# Reshaping a minibinder against bacterial thymidine kinase

The target is a bacterial thymidine kinase, the enzyme that phosphorylates thymidine. The modelled site consists largely of loops and short strands, mixing hydrophobic side chains with acidic ones and exposed backbone.

Target sequence: MIYIVCGEINAGKTSWMADDYRQQKAADGFVCKKVFADAQHIGYDLEHLSTGERCRFIRKPGFLPEDWNEVAFLAERYSFCSEGFVFADKIADAAMANGCNRFYIDEIGPLELMQQGFHDLLVRLLRNQQSDLVIAVRSCLVDDVKKLFNLGEATQINIV

The starting binder, 66 residues long: QYLAFYSADALLRHRREIHEAQGVDQAIRFVRQRLEKMEEQGIGEDDEAYARLRAFYEELLAERAQ

The two are predicted to dock like this:
């Protein structure tokens, strides 16, 4: 079963996914958590749902570490590092090896629509059909995401 | 459309933002990093994005040398 959690930026998709995760017995996945420096939003870390472990993932210009291995960027604002994608892959591999029945991906967005970022991970998980998938998608991208990944039958959950 | 990987303008704009926000040394690191990744993929001076990024790299090196 595939679930699309959709809503606008800051509508609470990440909170919804974390709450849904806490109701499950054999679930895992990752969510994006905002990172701040002196109250300024500087990017996102990935957080592993089952362990609470975080990995650096996205930073804005002005806040890139010197040892940041950038593998992608979006618009003028977001640099993506390789460590976050490696971390996400390891989480998914471990979850599938442990018999995970519900896997959370926060978020599928413009990078994935260009067949980068989590694109190959999502394709792999869809082909394996081992677990339910819960993916977060901004409302304006839902139709494009459904088309690209052939998700017309997915259950859509709208966050208000 | 996602232009961050397709447009020479978007690639250069991103690197200029790093330069403005973090200075010449950080800009050099990220321009060099991108050029190296492009070279690993067989992209060189006959590509518009590579050539413009290379020119910006040389500008940054000249700035640091001052």
């Amino acid at each position: 079963m595939i679930y699309i959690v959709c809503g606008e930026i800051n509508a609470g998709k990440t909170s919804w996914m974390a709450d849904d995760y806490r109701q499950q017995k054999a679930a895992d996945g990752f969510v994006c958590k905002k990172v701040f420096a002196d109250a300024q939003h500087i990017g996102y870390d990935l957080e592993h749902l089952s362990t609470g472990e975080r990995c650096r993932f996205i930073r804005k210009p002005g806040f890139l570490p010197e040892d940041w291995n950038e593998v992608a960027f979006l618009a003028e604002r977001y640099s993506f590092c390789s460590e976050g994608f490696v971390f996400a892959d390891k989480i998914a591999d471990a979850a599938m090896a442990n018999g995970c029945n519900r896997f959370y991906i926060d978020e599928i967005g413009p990078l994935e629509l260009m067949q980068q970022g989590f694109h190959d991970l999502l394709v792999r998980l869809l082909r394996n059909q081992q677990s339910d998938l819960v993916i977060a998608v901004r409302s304006c991208l839902v139709d494009d995401v459904k088309k690209l990944f052939n998700l017309g039958e997915a259950t859509q959950i709208n966050i208000v | 459309q996602y232009l961050a990987f397709y447009s020479a303008d978007a690639l250069l704009r991103h690197r200029r933002e790093i330069h403005e926000a973090q200075g010449v040394d950080q800009a050099i690191r990220f321009v060099r990093q991108r050029l190296e990744k492009m070279e690993e993929q067989g992209i060189g001076e006959d590509d518009e994005a590579y050539a413009r990024l290379r020119a910006f790299y040389e500008e940054l090196l000249a700035e640091r040398a001052q």

All structures and binding outcomes here are computed predictions, not laboratory measurements. Each mutant is made from the best design so far, initially the starting binder. Residues belong to the binder unless marked as the target's.

## 1. Phe5Tyr and Gln22Phe

Phe5 rests on target Ala72, while Gln22 hydrogen-bonds to the backbone of target Gly62 and Leu64. What is the net effect of Phe5Tyr with Gln22Phe?

A large predicted loss in binding, with no reliable placement of the binder. Phenylalanine cannot make glutamine's hydrogen bonds, a plausible cause, though neither mutation is tested alone.

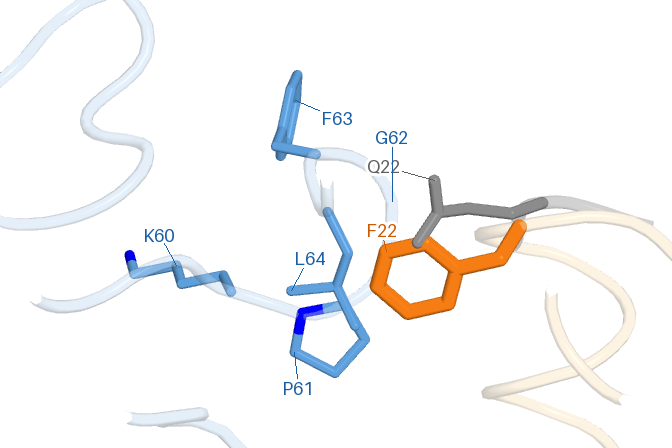
Gln22Phe, overlaid on the earlier pose near target Gly62 and Leu64, with the old side chain gray, the new orange and target residues blue. Each close-up shows one of several predicted models, with close polar atoms joined by dashes; only those that persist from model to model count as bonds in the text.

## 2. His14Asp, Arg15Leu and Phe30Gly

His14, Arg15 and Phe30 all contact target Glu70; His14 also touches target Phe73, and Phe30 target Leu64 and Trp68. Would one anticipate weaker binding from His14Asp, Arg15Leu and Phe30Gly?

No, comparable binding is predicted, and the starting design stays. The binder sits differently, with Asp14 forming a salt bridge to target Arg77 and Leu15 meeting target Pro61, which may offset the lost contacts.

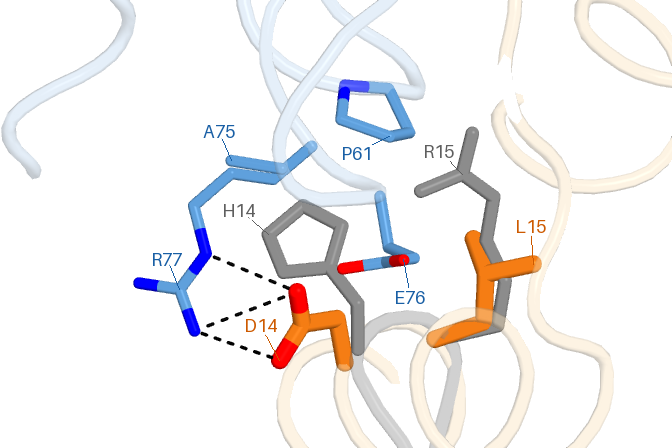
His14Asp and Arg15Leu near target Pro61 and Arg77, with the old binder overlaid on the new pose.

## 3. Phe5Gln and Arg34Trp

Phe5, in the opening loop, touches target Ala72; Arg34, in helix 2, forms a salt bridge with target Glu70. What's the binding verdict on Phe5Gln with Arg34Trp?

Favorable: much stronger predicted binding, and both mutations are carried forward. Trp34 lies across target Glu70, Val71 and Phe73, while Gln5 and Tyr6 gain contact with target Gln116. The broad indole ring probably suits this partly hydrophobic patch, but the loop's gains may matter too.

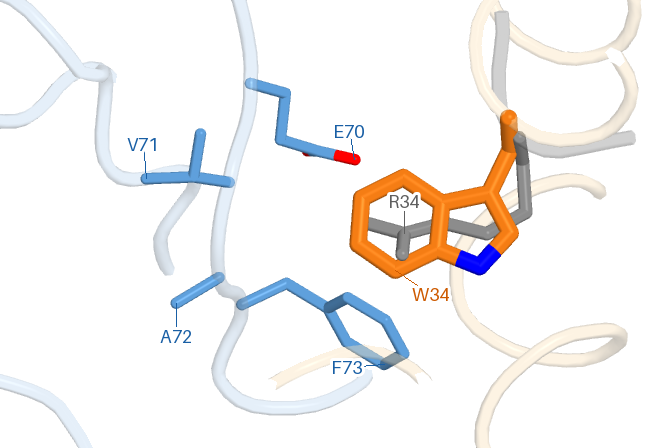
Arg34Trp beside target Glu70, Val71 and Phe73.

## 4. Leu11Asp and His14Phe

In helix 1, Leu11 and His14 lie against target Phe73, and His14 also meets target Ser79. After Leu11Asp and His14Phe, does the binder bind more or less avidly?

Far less avidly, the prediction suggests, and no dependable pose emerges. A charge beside the target's aromatic ring may be costly, as may losing histidine's polar groups.

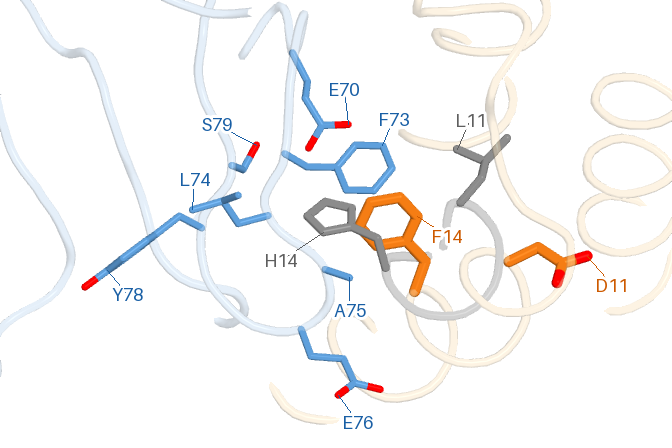
Leu11Asp and His14Phe, overlaid on the earlier pose near target Phe73 and Ser79.

## 5. Gln22Ile and Lys37Gly

Gln22 hydrogen-bonds to the backbone of target Leu64, and Lys37 to target Asn69. What is the net effect of Gln22Ile with Lys37Gly?

A large loss in predicted binding, leaving the binder's position uncertain. Neither new side chain can hydrogen-bond, and glycine may also loosen helix 2.

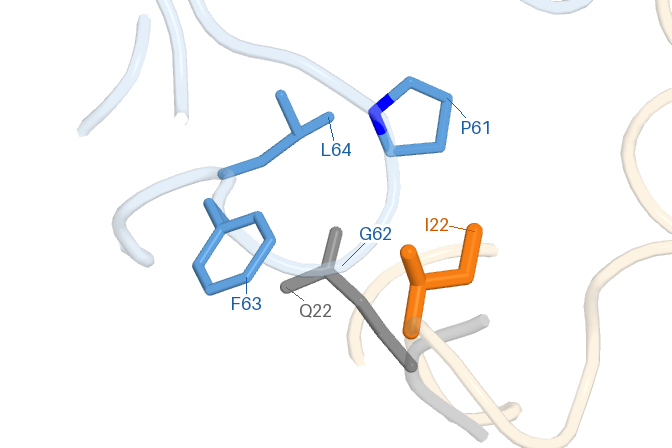
Gln22Ile, overlaid on the earlier pose near target Gly62 and Leu64.

## 6. Ile18Tyr and Gln22Trp

Ile18 and Gln22 both nestle against target Leu64, with Gln22 bonding to its backbone. Should Ile18Tyr with Gln22Trp be expected to weaken binding?

Yes, much weaker binding is expected, with no trustworthy docking. The bulky rings may crowd the target loop, and glutamine's hydrogen bonding is again removed.

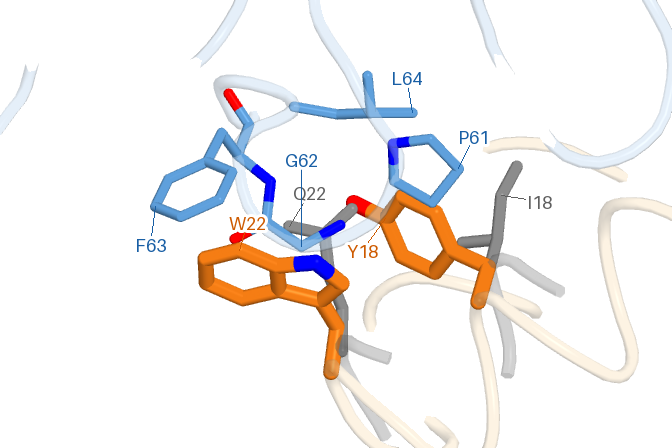
Ile18Tyr and Gln22Trp, overlaid on the earlier pose near target Pro61 through Leu64.

## 7. Tyr2Asn, Tyr6Val and Trp34Tyr

Tyr2 touches target Val71 and Gln116, Tyr6 hydrogen-bonds to target Gln116 and the Phe73 backbone, and Trp34 covers target Glu70, Val71 and Phe73. What's the verdict on Tyr2Asn, Tyr6Val and Trp34Tyr?

Unfavorable: much weaker predicted binding. The binder shifts, leaving Asn2 on target Met114, Val6 on target Phe73 and Tyr34 just grazing target Glu70. Gln5, Leu11 and Arg13 also lose packing. The smaller side chains probably anchor the binder less well.

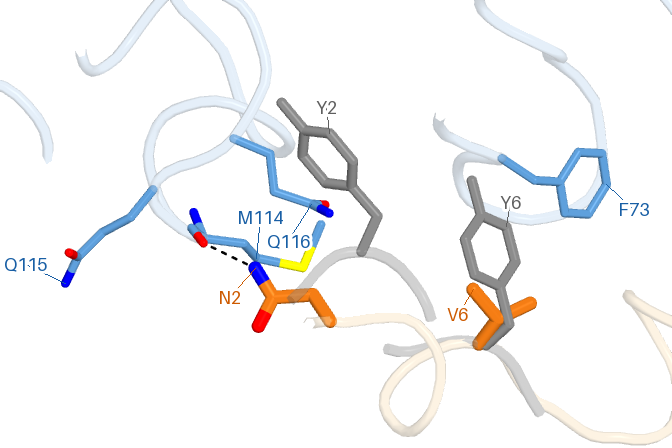
Tyr2Asn and Tyr6Val near target Phe73, Met114 and Gln116, with the old binder overlaid on the new pose.

## 8. Tyr6Phe, Arg15Phe and Ala21Asn

Tyr6 hydrogen-bonds to target Gln116 and the Phe73 backbone, Arg15 pairs with target Glu70, and Ala21 skims target Pro61 and Gly62. Is binding more or less avid after Tyr6Phe, Arg15Phe and Ala21Asn?

Far less avid, by prediction, with no convincing bound arrangement. Losing the tyrosine hydroxyl or the salt bridge could be responsible, as could crowding at position 21.

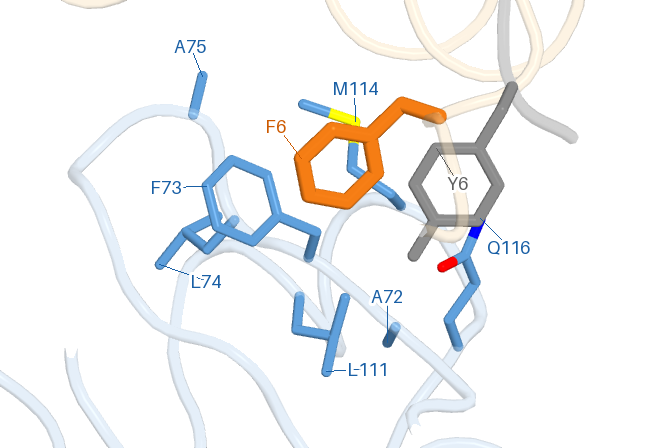
Tyr6Phe among target Phe73, Met114 and Gln116.

## 9. Ala10Glu and Arg64Gln

Ala10 only brushes target Phe73 and Ala75, and the binder's Arg64, in helix 3, makes no lasting target contact. What net effect do Ala10Glu and Arg64Gln have?

A net gain in predicted binding, so both are kept. Glu10 remains at the fringe and Gln64 stays off the interface, so the contacts do not explain the gain.

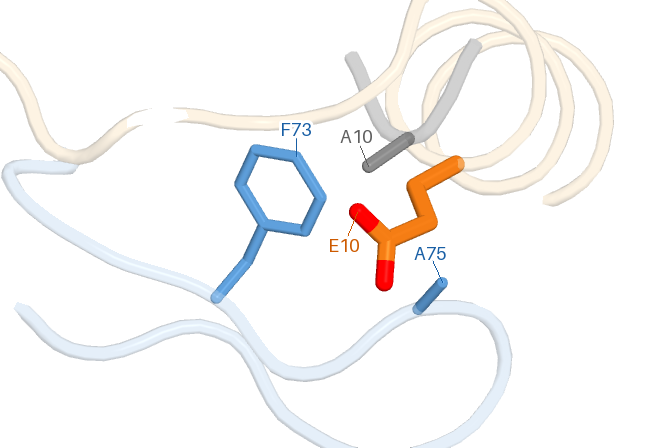
Ala10Glu near target Phe73 and Ala75.

## 10. Glu17Ala and Arg54Lys

Glu17 leans on target Pro61, while Arg54, in helix 3, has no regular partner on the target. Would one anticipate poorer binding from Glu17Ala with Arg54Lys?

Yes, far poorer binding is predicted, and the binder cannot be placed with confidence. These modest contacts offer no clear explanation.

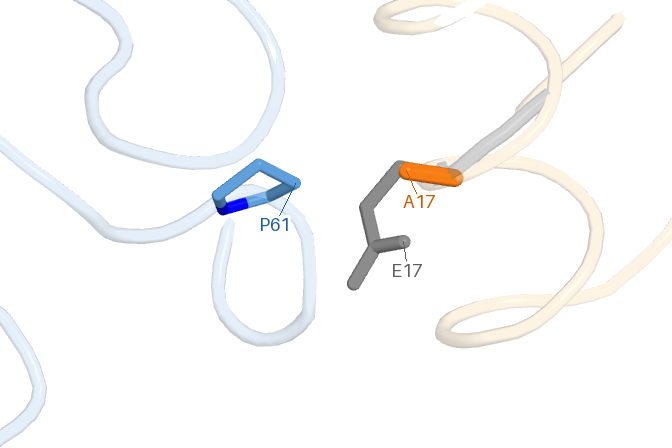
Glu17Ala, overlaid on the earlier pose beside target Pro61.

## 11. Leu11Thr, Glu17Ala and Phe30Gln

Leu11 contacts target Phe73, Glu17 target Pro61, and Phe30 target Leu64 and Trp68. What's the binding verdict on Leu11Thr, Glu17Ala and Phe30Gln?

Favorable: stronger predicted binding, making this the best design so far. Gln30 still touches target Leu64 and adds a possibly helpful hydrogen bond to the target's Trp68 backbone. Ala17 meets target Pro61 and Glu76, while Thr11 scarcely reaches target Phe73. Elsewhere, Tyr2 gains a hydrogen bond to target Asp120. Since Glu17Ala is tolerated here, the previous loss may reflect Arg54Lys or that particular combination.

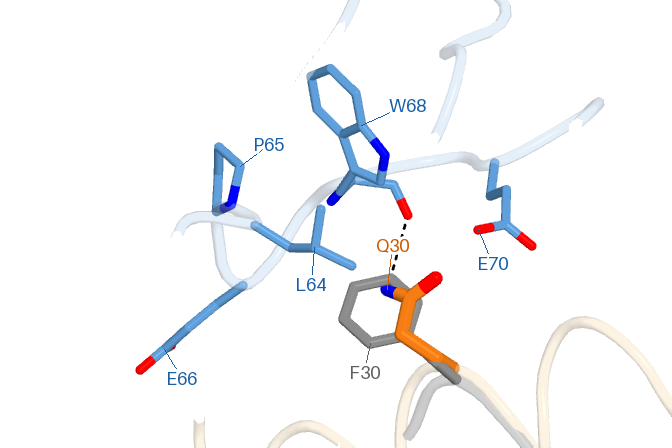
Phe30Gln beside target Leu64 and Trp68.

## 12. Arg13Lys and Gln26Arg

Arg13 forms a salt bridge with target Glu76, and Gln26 hydrogen-bonds to the backbone of target Pro65. After Arg13Lys and Gln26Arg, does the binder hold on more or less avidly?

Much less avidly, as modelled. The pose shifts, neither new residue keeps a steady contact, and Tyr2 and Gln5 lose interactions with target Gln116. Lysine may not reproduce arginine's forked grip, and Arg26 may be too long for its place.

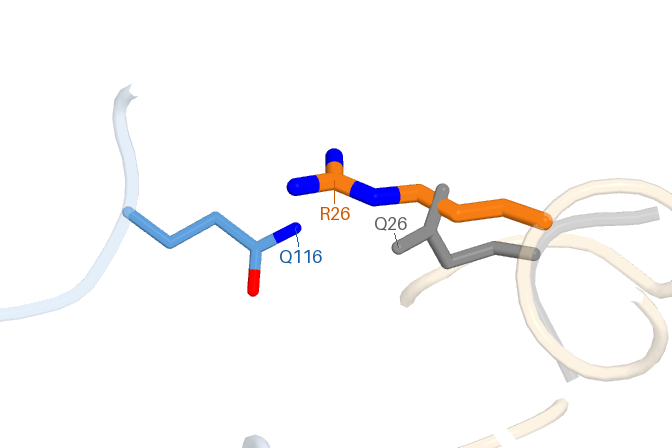
Gln26Arg and target Gln116, with the old binder overlaid on the new pose.

## 13. Gln26Arg and Lys37Leu

Gln26 bonds to the target's Pro65 backbone, and Lys37 to target Asn69 and the Glu70 backbone. What is the net effect of Gln26Arg with Lys37Leu?

A large predicted loss, without a well-defined pose. Both mutations plausibly disrupt the hydrogen bonds between helix 2 and this target loop.

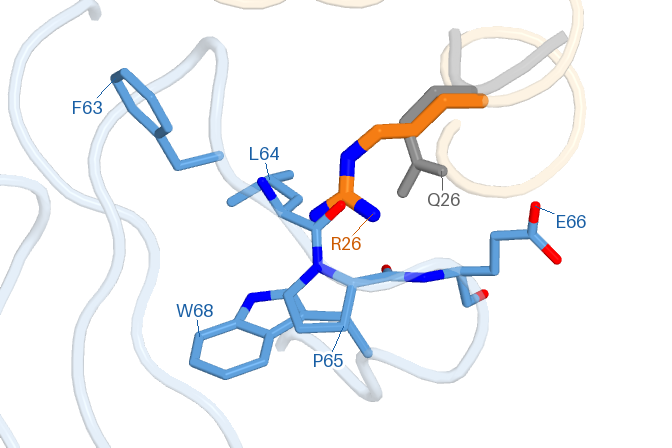
Gln26Arg, overlaid on the earlier pose near target Pro65 and Trp68.

## 14. Tyr2Gln and Tyr6Ile

Tyr2 hydrogen-bonds to target Asp120, while Tyr6 fits among target Phe73, Met114 and Gln116. Would one expect Tyr2Gln with Tyr6Ile to bind less well?

Yes, weaker binding is expected. Gln2 loses steady contact, Ile6 retains only packing against target Phe73, and Gln5 loses its hydrogen bond to target Gln116. This region seems to favor tyrosine's combination of ring and hydroxyl.

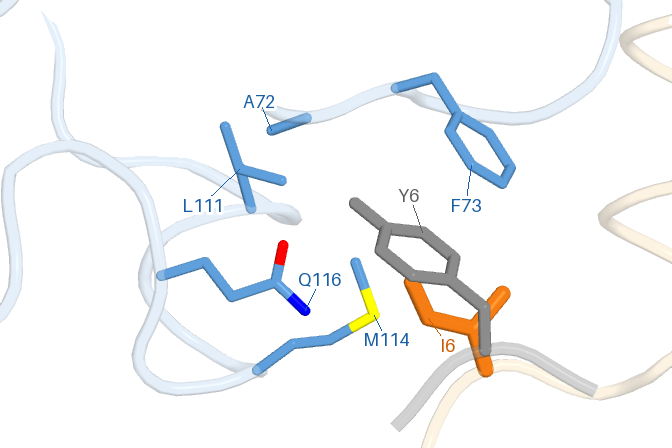
Tyr6Ile among target Phe73, Met114 and Gln116.

## 15. Gln26Arg and Gln41Ala

In helix 2, Gln26 bonds to the target's Pro65 backbone, whereas Gln41 has no persistent target contact. What's the verdict on Gln26Arg with Gln41Ala?

Unfavorable: far weaker predicted binding and no reliable pose. Every mutant carrying Gln26Arg has fared badly, making it the likelier cause, although it is never tested alone.

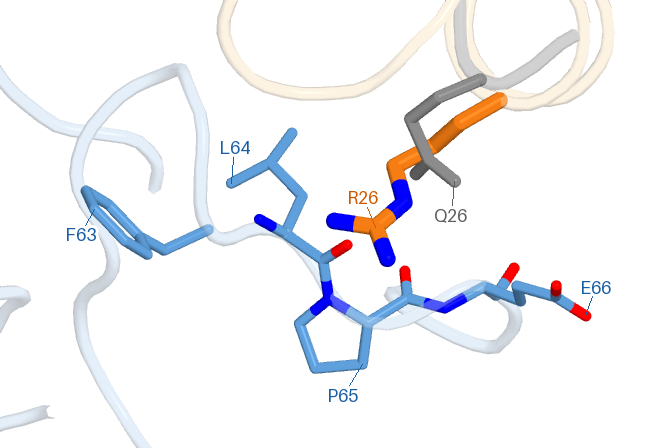
Gln26Arg, overlaid on the earlier pose near target Leu64, Pro65 and Glu66.

## 16. Arg13Lys and Ala21Gly

Arg13 pairs with target Glu76, and Ala21 lightly touches target Pro61 and Gly62. After Arg13Lys and Ala21Gly, is binding more or less avid?

Far less avid in the prediction, with the binder's placement unresolved. Lysine may again be a poor substitute for arginine, and glycine could destabilize helix 1.

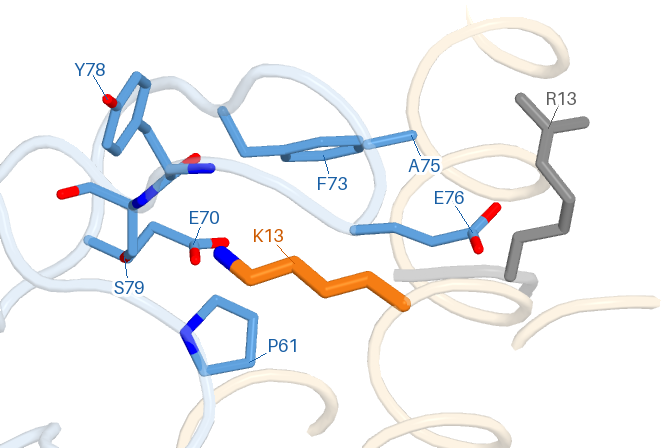
Arg13Lys, overlaid on the earlier pose near target Ala75 and Glu76.

## What the target wants from a binder

The best design overall is mutant 11, which has a confidently modelled interface and is predicted to bind far better than the starting binder. It carries Phe5Gln, Ala10Glu, Leu11Thr, Glu17Ala, Phe30Gln, Arg34Trp and Arg64Gln.

Final sequence: QYLAQYSADETLRHRRAIHEAQGVDQAIRQVRQWLEKMEEQGIGEDDEAYARLRAFYEELLAEQAQ

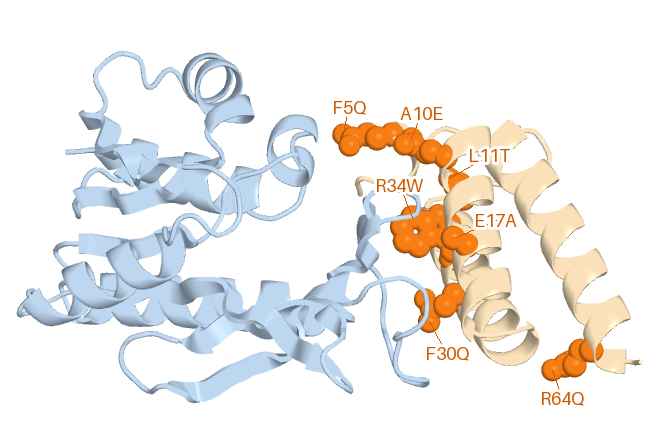
The final complex, with the target pale blue, the binder pale orange and side chains that differ from the start as orange spheres.

The predictions favor large aromatics at key packing positions: tryptophan at 34 over target Val71 and Phe73, and tyrosines at 2 and 6, which also hydrogen-bond to target Asp120 and Gln116, respectively. Gln5 supports the tyrosines at target Gln116, and Ile18 supplies hydrophobic contact with target Leu64.

Along the target's exposed backbone from Gly62 to Glu70, they favor hydrogen-bonding side chains: glutamines at 22, 26, 30 and 33, and lysine at 37. Arginines at 13 and 15 pair with target Glu76 and Glu70, while His14 bonds to target Glu70 and rests against target Phe73.

The predictions disfavor mutants with hydrophobic residues at 22, arginine at 26, lysine at 13, smaller replacements for the loop tyrosines, or no lysine at 37. Because every mutant combines mutations, each single-position preference remains an inference.